Designing a minibinder against Trypanozoon protein yippee-like

The target is protein yippee-like from Trypanozoon, possibly a single domain of it: MVQRIRVLHCGVDSYGCGHCGAYFCDKSDVISRNFNGKFGKAYLVSRCFNFYFGPAEEKELMTGKHIVRDAFCSNCDSYFGWTYDFAYEDKERYKVSRFVVERQLLQAIAAGPAAGS

The starting binder is: NPDEITEEEKEKARAAIKKYDEIFAGAGKDSKEAFQQMLQIMKNTDALTKEDFLRELRNNPEYRETYRYVEPYLPEIKLFLEVFFRQLRLRQ

Modelled complex:
């Protein structure tokens, strides 16, 4: 595994790309586990790394109309979730600029002993 | 209510986001990713404004190619940044 895939592996438990293991976020970045994605359970996370976005699409979600973008792993191009650009309903605005990551498309990365500290 | 988004603001936001995508459809992947990365890094900085973002984009050598690409479209990019930062303020 490349060094940047494990950059937070030694310090904290995290989630990474299920396909290639690239680091996405810390487990402490999860705000809610009560989301649903295209492939089952999904998490709302406050920040993510090693990604790029697709084009904006206006979608009528179960919680109302939003503008969203698919998110892809920057290392292997695998889809793993989406972000919210805009929420039309005030009560849904807490999601903007945050990520929904599909749990089935992640792998957990356990914190390990500090390497060479 | 100044914290509520009007129907006019919703239409302006949709148009700004669409124009942003049109501008970046012609960009190289690196420039688009750099712009998105900088937005995500800077979204958590207290007192960040669209002017602060554009100043960093213009002055940081790592973003020189990205700034050169967006410079002809600065009016449209500013509208997108207004939407982005307004949504962040309302999220609080």
């Amino acid at each position: 595994m490349v060094q940047r895939i494990r950059v937070l592996h030694c310090g904290v438990d995290s989630y990474g790309c299920g396909h290639c293991g690239a680091y996405f976020c810390d487990k402490s970045d999860v705000i809610s586990r009560n989301f649903n994605g295209k492939f089952g359970k999904a998490y709302l996370v406050s920040r993510c790394f090693n990604f790029y976005f697709g084009p904006a699409e206006e979608k009528e979600l179960m919680t109302g109309k939003h503008i969203v973008r698919d998110a892809f792993c920057s290392n292997c191009d695998s889809y793993f979730g989406w972000t919210y650009d805009f929420a039309y309903e005030d009560k849904e605005r807490y999601k903007v600029s945050r990520f929904v990551v599909e749990r089935q498309l992640l792998q957990a990365i356990a914190a390990g002993p500090a390497a060479g500290s | 209510n100044p914290d509520e988004i009007t129907e006019e603001e919703k239409e302006k936001a949709r148009a700004a986001i669409k124009k942003y995508d049109e501008i970046f459809a012609g960009a190289g992947k690196d420039s688009k990713e750099a712009f998105q990365q900088m937005l995500q890094i800077m979204k958590n900085t207290d007192a960040l404004t669209k002017e602060d973002f554009l100043r960093e984009l213009r002055n940081n050598p790592e973003y020189r190619e990205t700034y050169r690409y967006v410079e002809p479209y600065l009016p449209e990019i500013k509208l997108f940044l207004e939407v982005f930062f307004r949504q962040l303020r309302l999220r609080q």

All structures here are computed, and designs are judged by prediction, not by measured affinity.

The first design, I17→L + L90→E, is expected to be a much weaker binder than the start. In the starting complex, binder I17 in helix 1 rests against target I67, and L90 in helix 4 lies against target R93. The variant has no reliable pose. Reshaping one hydrophobic contact or putting a charge in place of the other could be responsible, and the pair cannot tell us which. The start remains the incumbent.

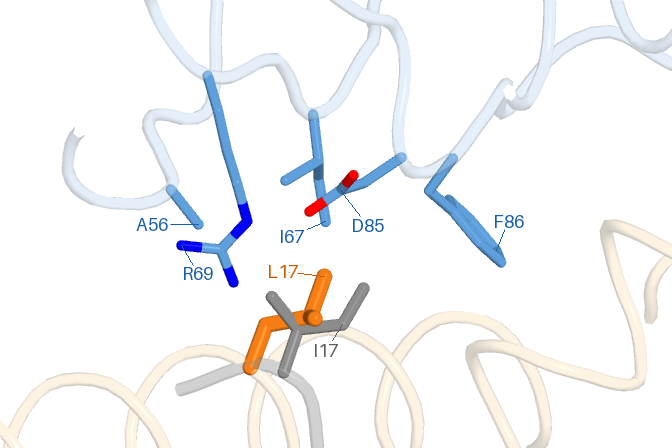
I17→L near target I67, R69 and F86, with the old side chain gray, the new one orange and target residues blue. In every panel, a dashed line is a polar contact in that particular model; some don't hold up in repeat predictions, and the text doesn't count them.

With Q87→E + L88→K, both in helix 4, predicted binding is greatly reduced. Binder Q87 sits against target F86, R93 and V96, whereas the glutamate keeps only R93. L88 grazes target S97, and the lysine finds no lasting partner. A charge at 87 may fit poorly beside the nonpolar F86 and V96, though the effect of L88→K cannot be separated out.

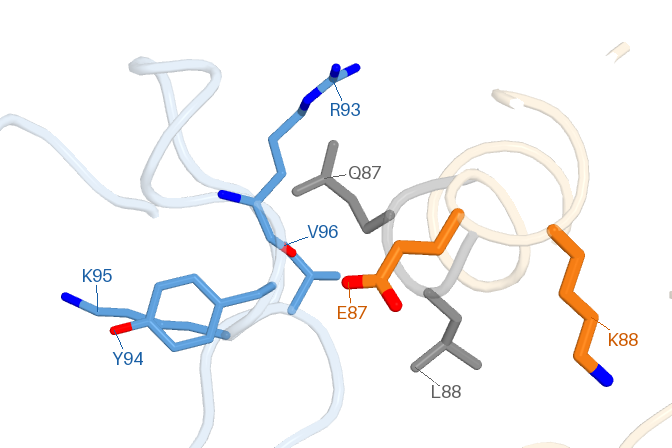
Q87→E + L88→K near target R93, Y94 and V96, with the old binder laid onto the new pose.

A13→S, in helix 1, is predicted to be tolerated, with no clear gain. Serine touches target F86 just as alanine does, which suggests that a small side chain serves here with or without a hydroxyl. The incumbent keeps its alanine.

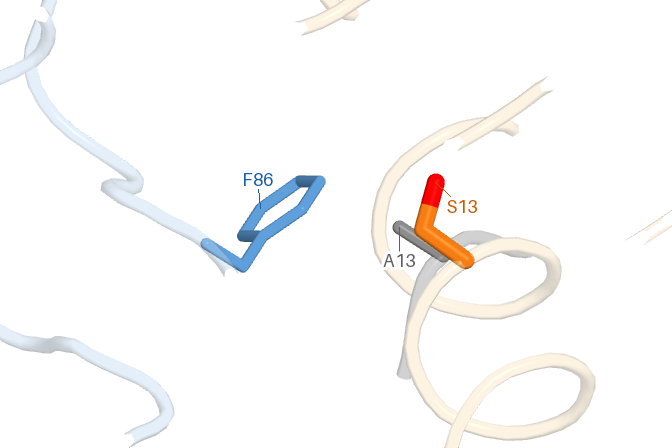
A13→S beside target F86.

E4→D leaves predicted binding essentially unchanged. This residue, in the binder's N-terminal loop, lies close to the like charge of target D90. Aspartate is shorter but still negative and still nearby, so any repulsion probably persists. The replacement is not kept.

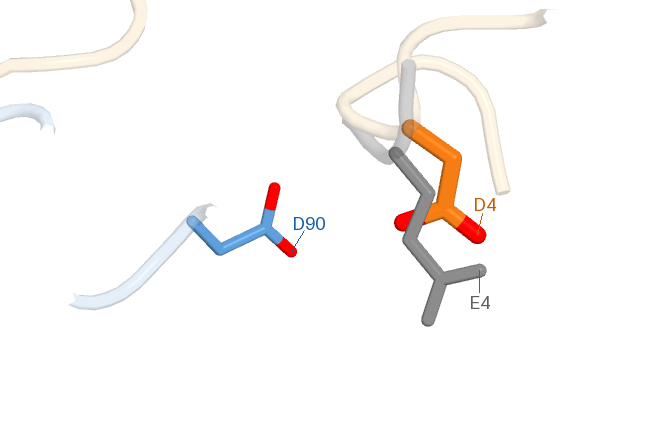
E4→D beside target D90.

R91→K underperforms the incumbent in silico. At the end of helix 4, the arginine lies against target R93, Y94 and R98 and hydrogen-bonds to the backbone of V96. Lysine keeps most of this and adds a hydrogen bond to target S97, but it stops packing against R98 while staying near its positive charge. The broad, flat guanidinium group may suit this surface better than a small amine does.

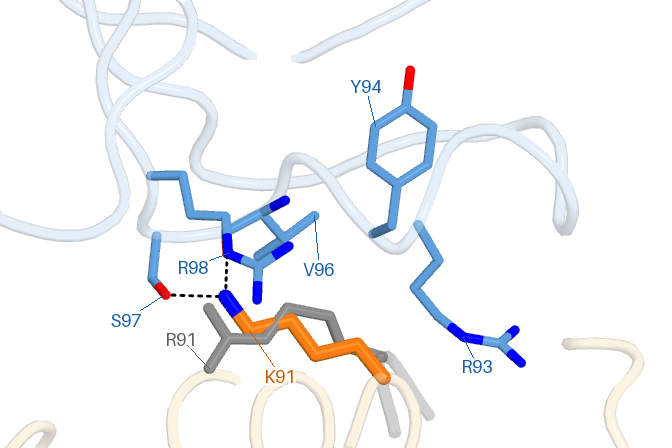
R91→K among target R93, Y94, V96, S97 and R98.

D21→M is predicted to destabilize the complex severely. The aspartate, in helix 1, forms a salt bridge with target R69, hydrogen-bonds to the backbone of A56 and touches P55. Methionine cannot replace the carboxylate in those polar interactions, a likely reason why the model no longer places the binder with confidence.

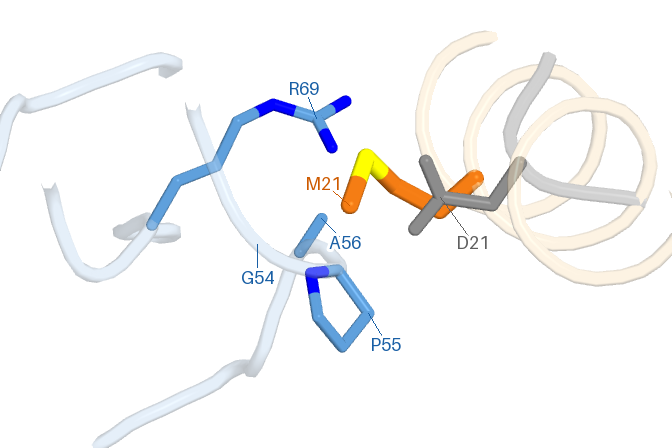
D21→M near target P55, A56 and R69, with the variant laid onto the earlier design's pose.

K43→F, in helix 2, is predicted to be advantageous. The lysine hydrogen-bonds to the backbone of target S46 and S97, and the phenylalanine gives up those bonds to pack against S97. Elsewhere, binder Q37 gains contact with target F51, Q40 with R47, and F84 with D85. A ring probably covers this patch well, and it avoids the cost of shielding a charged amine from water. This design becomes the incumbent.

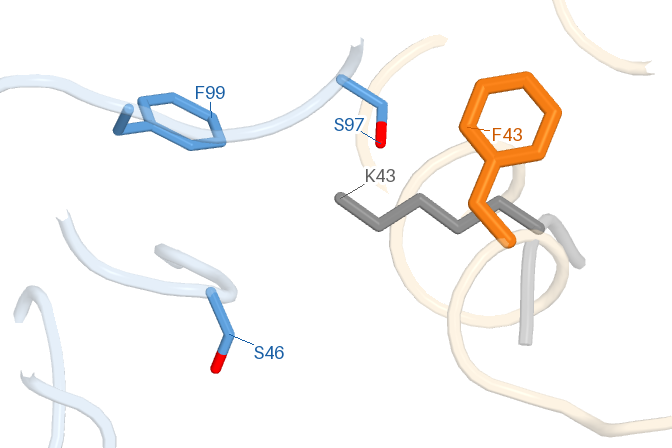
K43→F near target S46, S97 and F99.

Y63→W + Q87→V falls far behind the new incumbent in silico. Binder Y63, in a loop, only brushes target R4 and I5, and tryptophan holds no contact there. Valine at 87 keeps the packing against target F86, R93 and V96 but loses the hydrogen bonds that glutamine now makes to the backbone of D85 and A87. Binder R91 also loses its bond to the backbone of target Y94. The cause could be those losses, the β-branched valine in a helix or the bulky tryptophan.

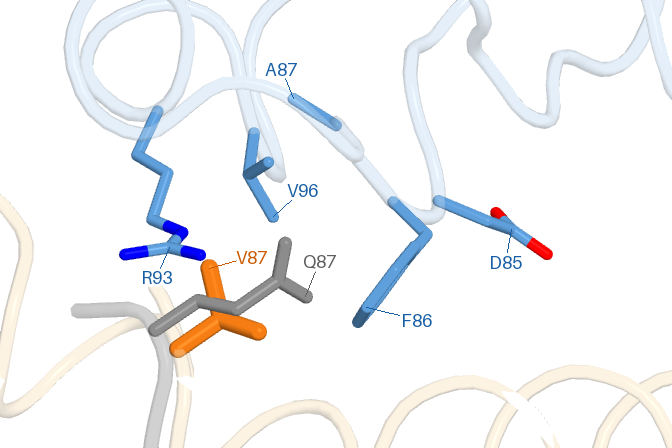
Q87→V among target D85, F86, A87, R93 and V96.

Predicted binding is reduced by K32→Y + A34→Y. Neither of these helix 2 residues has a steady partner in the incumbent, and both tyrosines find one: Y32 hydrogen-bonds to target R69, and Y34 lies against target R6. However, binder F43 loses its contact with target S97, Q40 its contact with R47, and R91 its bond to the Y94 backbone. The new contacts seem to come at the expense of more useful ones.

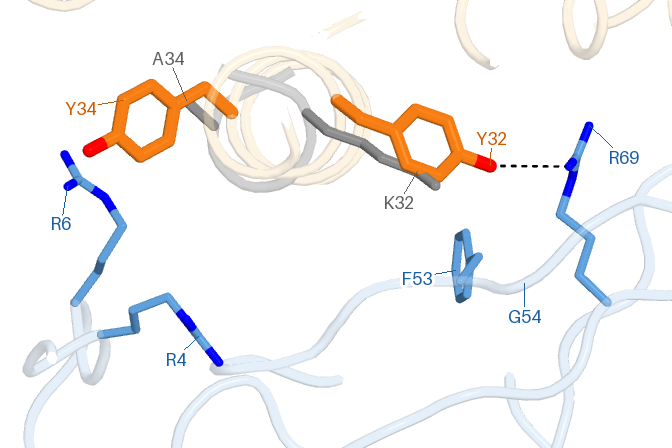
K32→Y + A34→Y near target R4, R6, F53 and R69.

Q40→A, also in helix 2, performs about as well as the incumbent in silico. Glutamine hydrogen-bonds to the backbone of target S46 and touches R47 and F99, while alanine sits against target F51 and F99. Nonpolar contact may make up for the missing bond, or the bond may contribute little. Q40 stays.

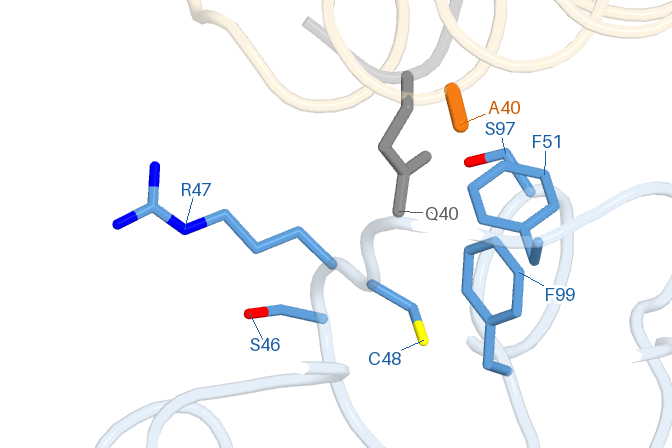
Q40→A near target S46, R47, F51 and F99.

The design carrying D21→L is expected to be a far weaker binder. Leucine is close to aspartate in shape, but it can neither pair with target R69 nor accept a hydrogen bond from the A56 backbone, and no dependable pose emerges. Together with the methionine result, this suggests that the site needs the carboxylate's polar chemistry.

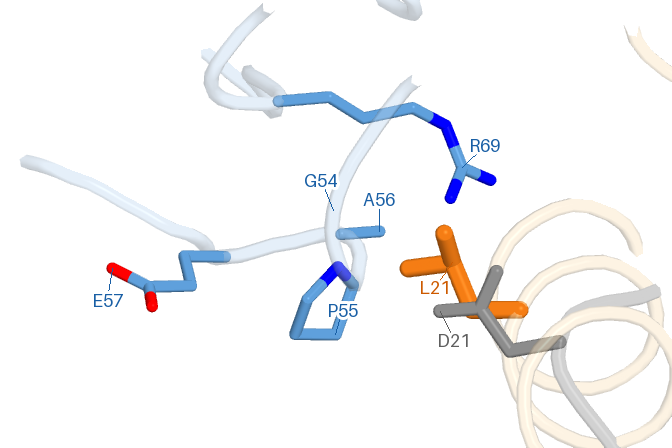
D21→L near target P55, A56 and R69, with the variant laid onto the earlier design's pose.

Predicted binding is about the same with Y20→F, in helix 1. The tyrosine lies against target R69. Phenylalanine keeps that contact and also reaches target F53, while binder Q37 loses touch with F51. The hydroxyl appears dispensable, but removing it does not displace the incumbent.

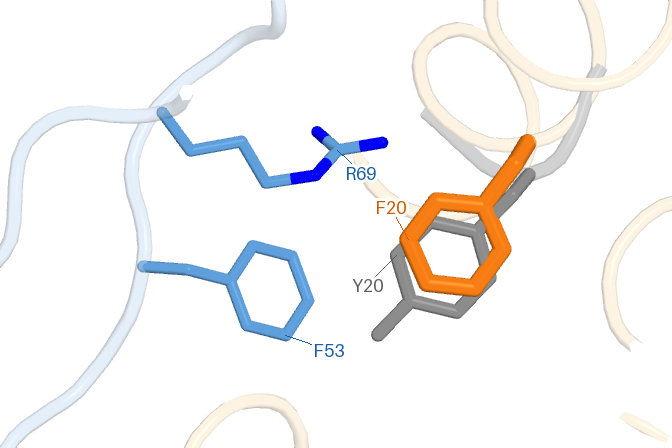
Y20→F beside target F53 and R69.

K29→F + Q36→F is predicted to be highly damaging. In the incumbent's helix 2, K29 lies against target Y52 and forms a salt bridge with D77, and Q36 touches target F53 and hydrogen-bonds to its backbone. The variant cannot be placed reliably. Although the target is aromatic here, phenylalanines can supply neither polar interaction and may also be too bulky. Either replacement could account for the result.

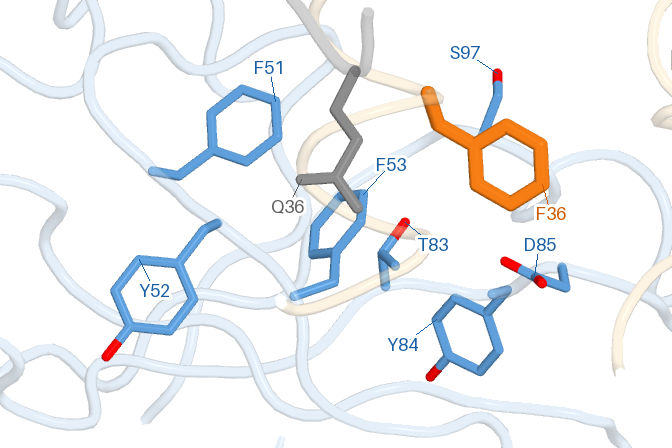
Q36→F near target F51, Y52 and F53, with the variant laid onto the earlier design's pose.

V83→R, in helix 4, greatly reduces predicted binding. Valine rests on target F86, whereas arginine makes no stable contact with the target. Neighboring binder F84 also loses target D85, and R91 loses its bond to the Y94 backbone. A long, charged side chain apparently cannot stand in for a compact hydrophobe against this ring, even with the acidic D85 nearby.

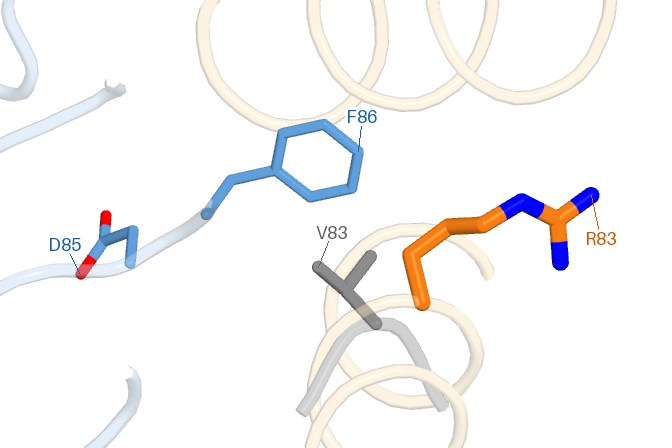
V83→R beside target D85 and F86.

I17→V + R91→Y underperforms by a wide margin in silico. Valine shortens the side chain that meets target I67. Tyrosine replaces an arginine that lies against target R93 and Y94 and hydrogen-bonds to the backbone of Y94 and V96. With no trustworthy pose, the damage cannot be apportioned, although the earlier lysine result shows that position 91 is sensitive on its own.

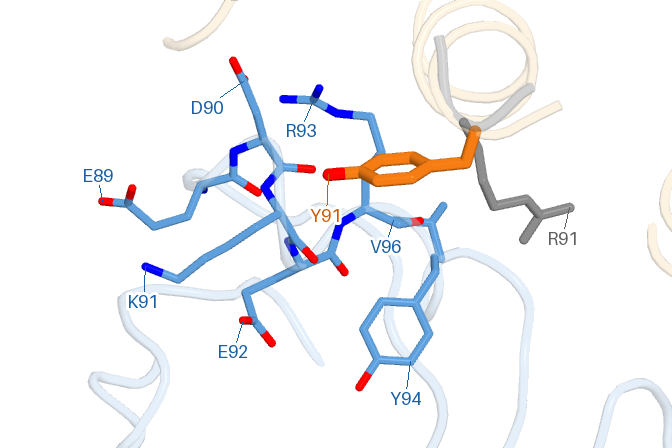
R91→Y near target R93, Y94 and V96, with the variant laid onto the earlier design's pose.

Predicted binding is improved by Y20→F + L79→P. F20 now only skims target R69, and position 79 in helix 4 has no steady target contact as either leucine or proline. The pose shifts, however. Binder K10 gains a hydrogen bond to the backbone of target Y88, E33 a salt bridge with R4, and A34 a contact with V2, while Q36, Q37 and Q40 lose packing against target F53, F51 and R47, respectively. Because Y20→F alone is neutral, the gain probably depends on the proline, alone or with F20, perhaps through a change in how helix 4 sits. Both replacements pass into the new incumbent.

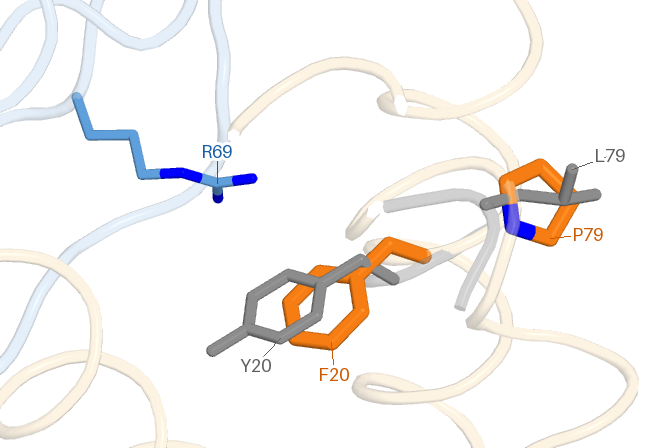
Y20→F + L79→P, shown with target R69.

Q36→V + Q87→L is predicted to destabilize the complex greatly. In this incumbent, Q36 touches target Y52 and hydrogen-bonds to the F53 backbone, and Q87 bonds to the backbone of target D85 and A87. Neither new side chain can make such bonds, and the model finds no convincing pose. This pair alone does not show which loss matters.

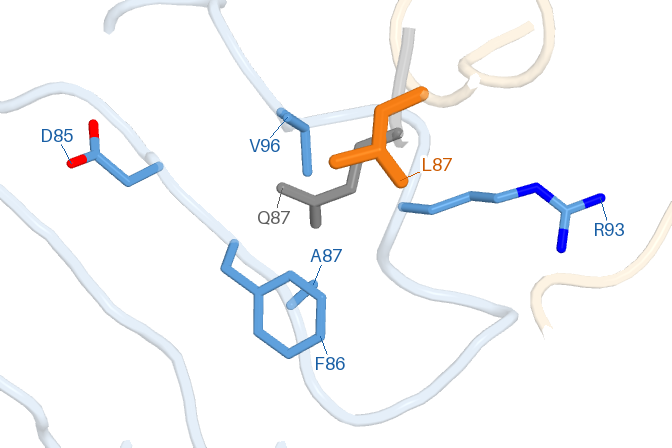
Q87→L among target D85, F86, A87, R93 and V96.

Q87→L by itself is predicted to be tolerated, leaving the incumbent in place. Leucine gives up the backbone bonds and the contact with target R93 but still packs against F86 and V96. Nonpolar packing therefore seems able to substitute for those bonds in this background. The drop in the preceding design then points to Q36→V, either alone or in combination with the leucine.

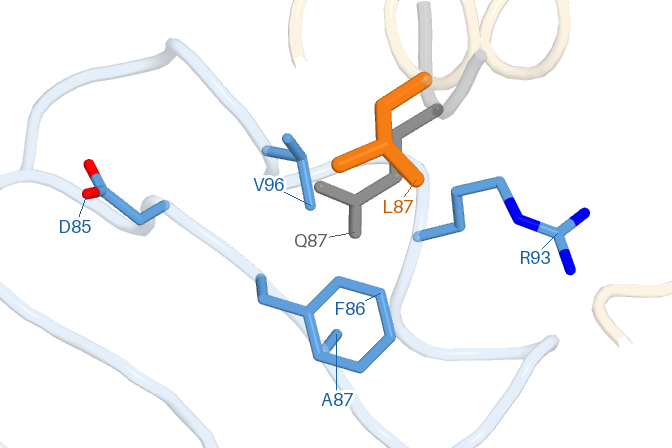
Q87→L alone, with target D85, F86, A87, R93 and V96.

The best design overall carries Y20→F + K43→F + L79→P. It has a confidently modelled interface and is expected to be a much stronger binder than the start: NPDEITEEEKEKARAAIKKFDEIFAGAGKDSKEAFQQMLQIMFNTDALTKEDFLRELRNNPEYRETYRYVEPYLPEIKPFLEVFFRQLRLRQ

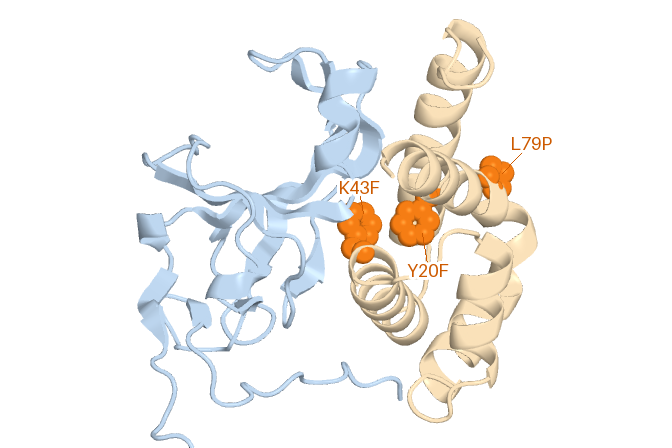
The whole final complex, with the target pale blue, the binder pale orange and the side chains that differ from the start as orange spheres.

For this target, the predictions favor close packing on exposed aromatic residues, supported by well-placed polar side chains. Binder D21 has the clearest case, pairing with target R69 and bonding to the A56 backbone. Phenylalanine is preferred to lysine at binder position 43, where it ends up against target F53, T83, S97 and F99. Arginine is preferred to lysine at 91, along target R93 to R98. Binder I5, K10, A13, V83 and Q87 surround target F86, where the results support a compact hydrophobe at 83, a small residue at 13, and glutamine or leucine at 87.

Binder Q36, which bonds to the target F53 backbone, is worth keeping, as are I17, K29 and L90, although the evidence for these comes from paired replacements. P79 is favored together with F20, apparently through an indirect effect. There is some freedom in the binder at 4 (aspartate), 20 (tyrosine or phenylalanine) and 40 (alanine).

The predictions argue against hydrophobes at binder position 21, arginine at 83 and paired tyrosines at 32 and 34. They also advise caution with glutamate or valine at 87, each tested only alongside another replacement. Added contacts are not enough for this target if they disturb the ones already in place.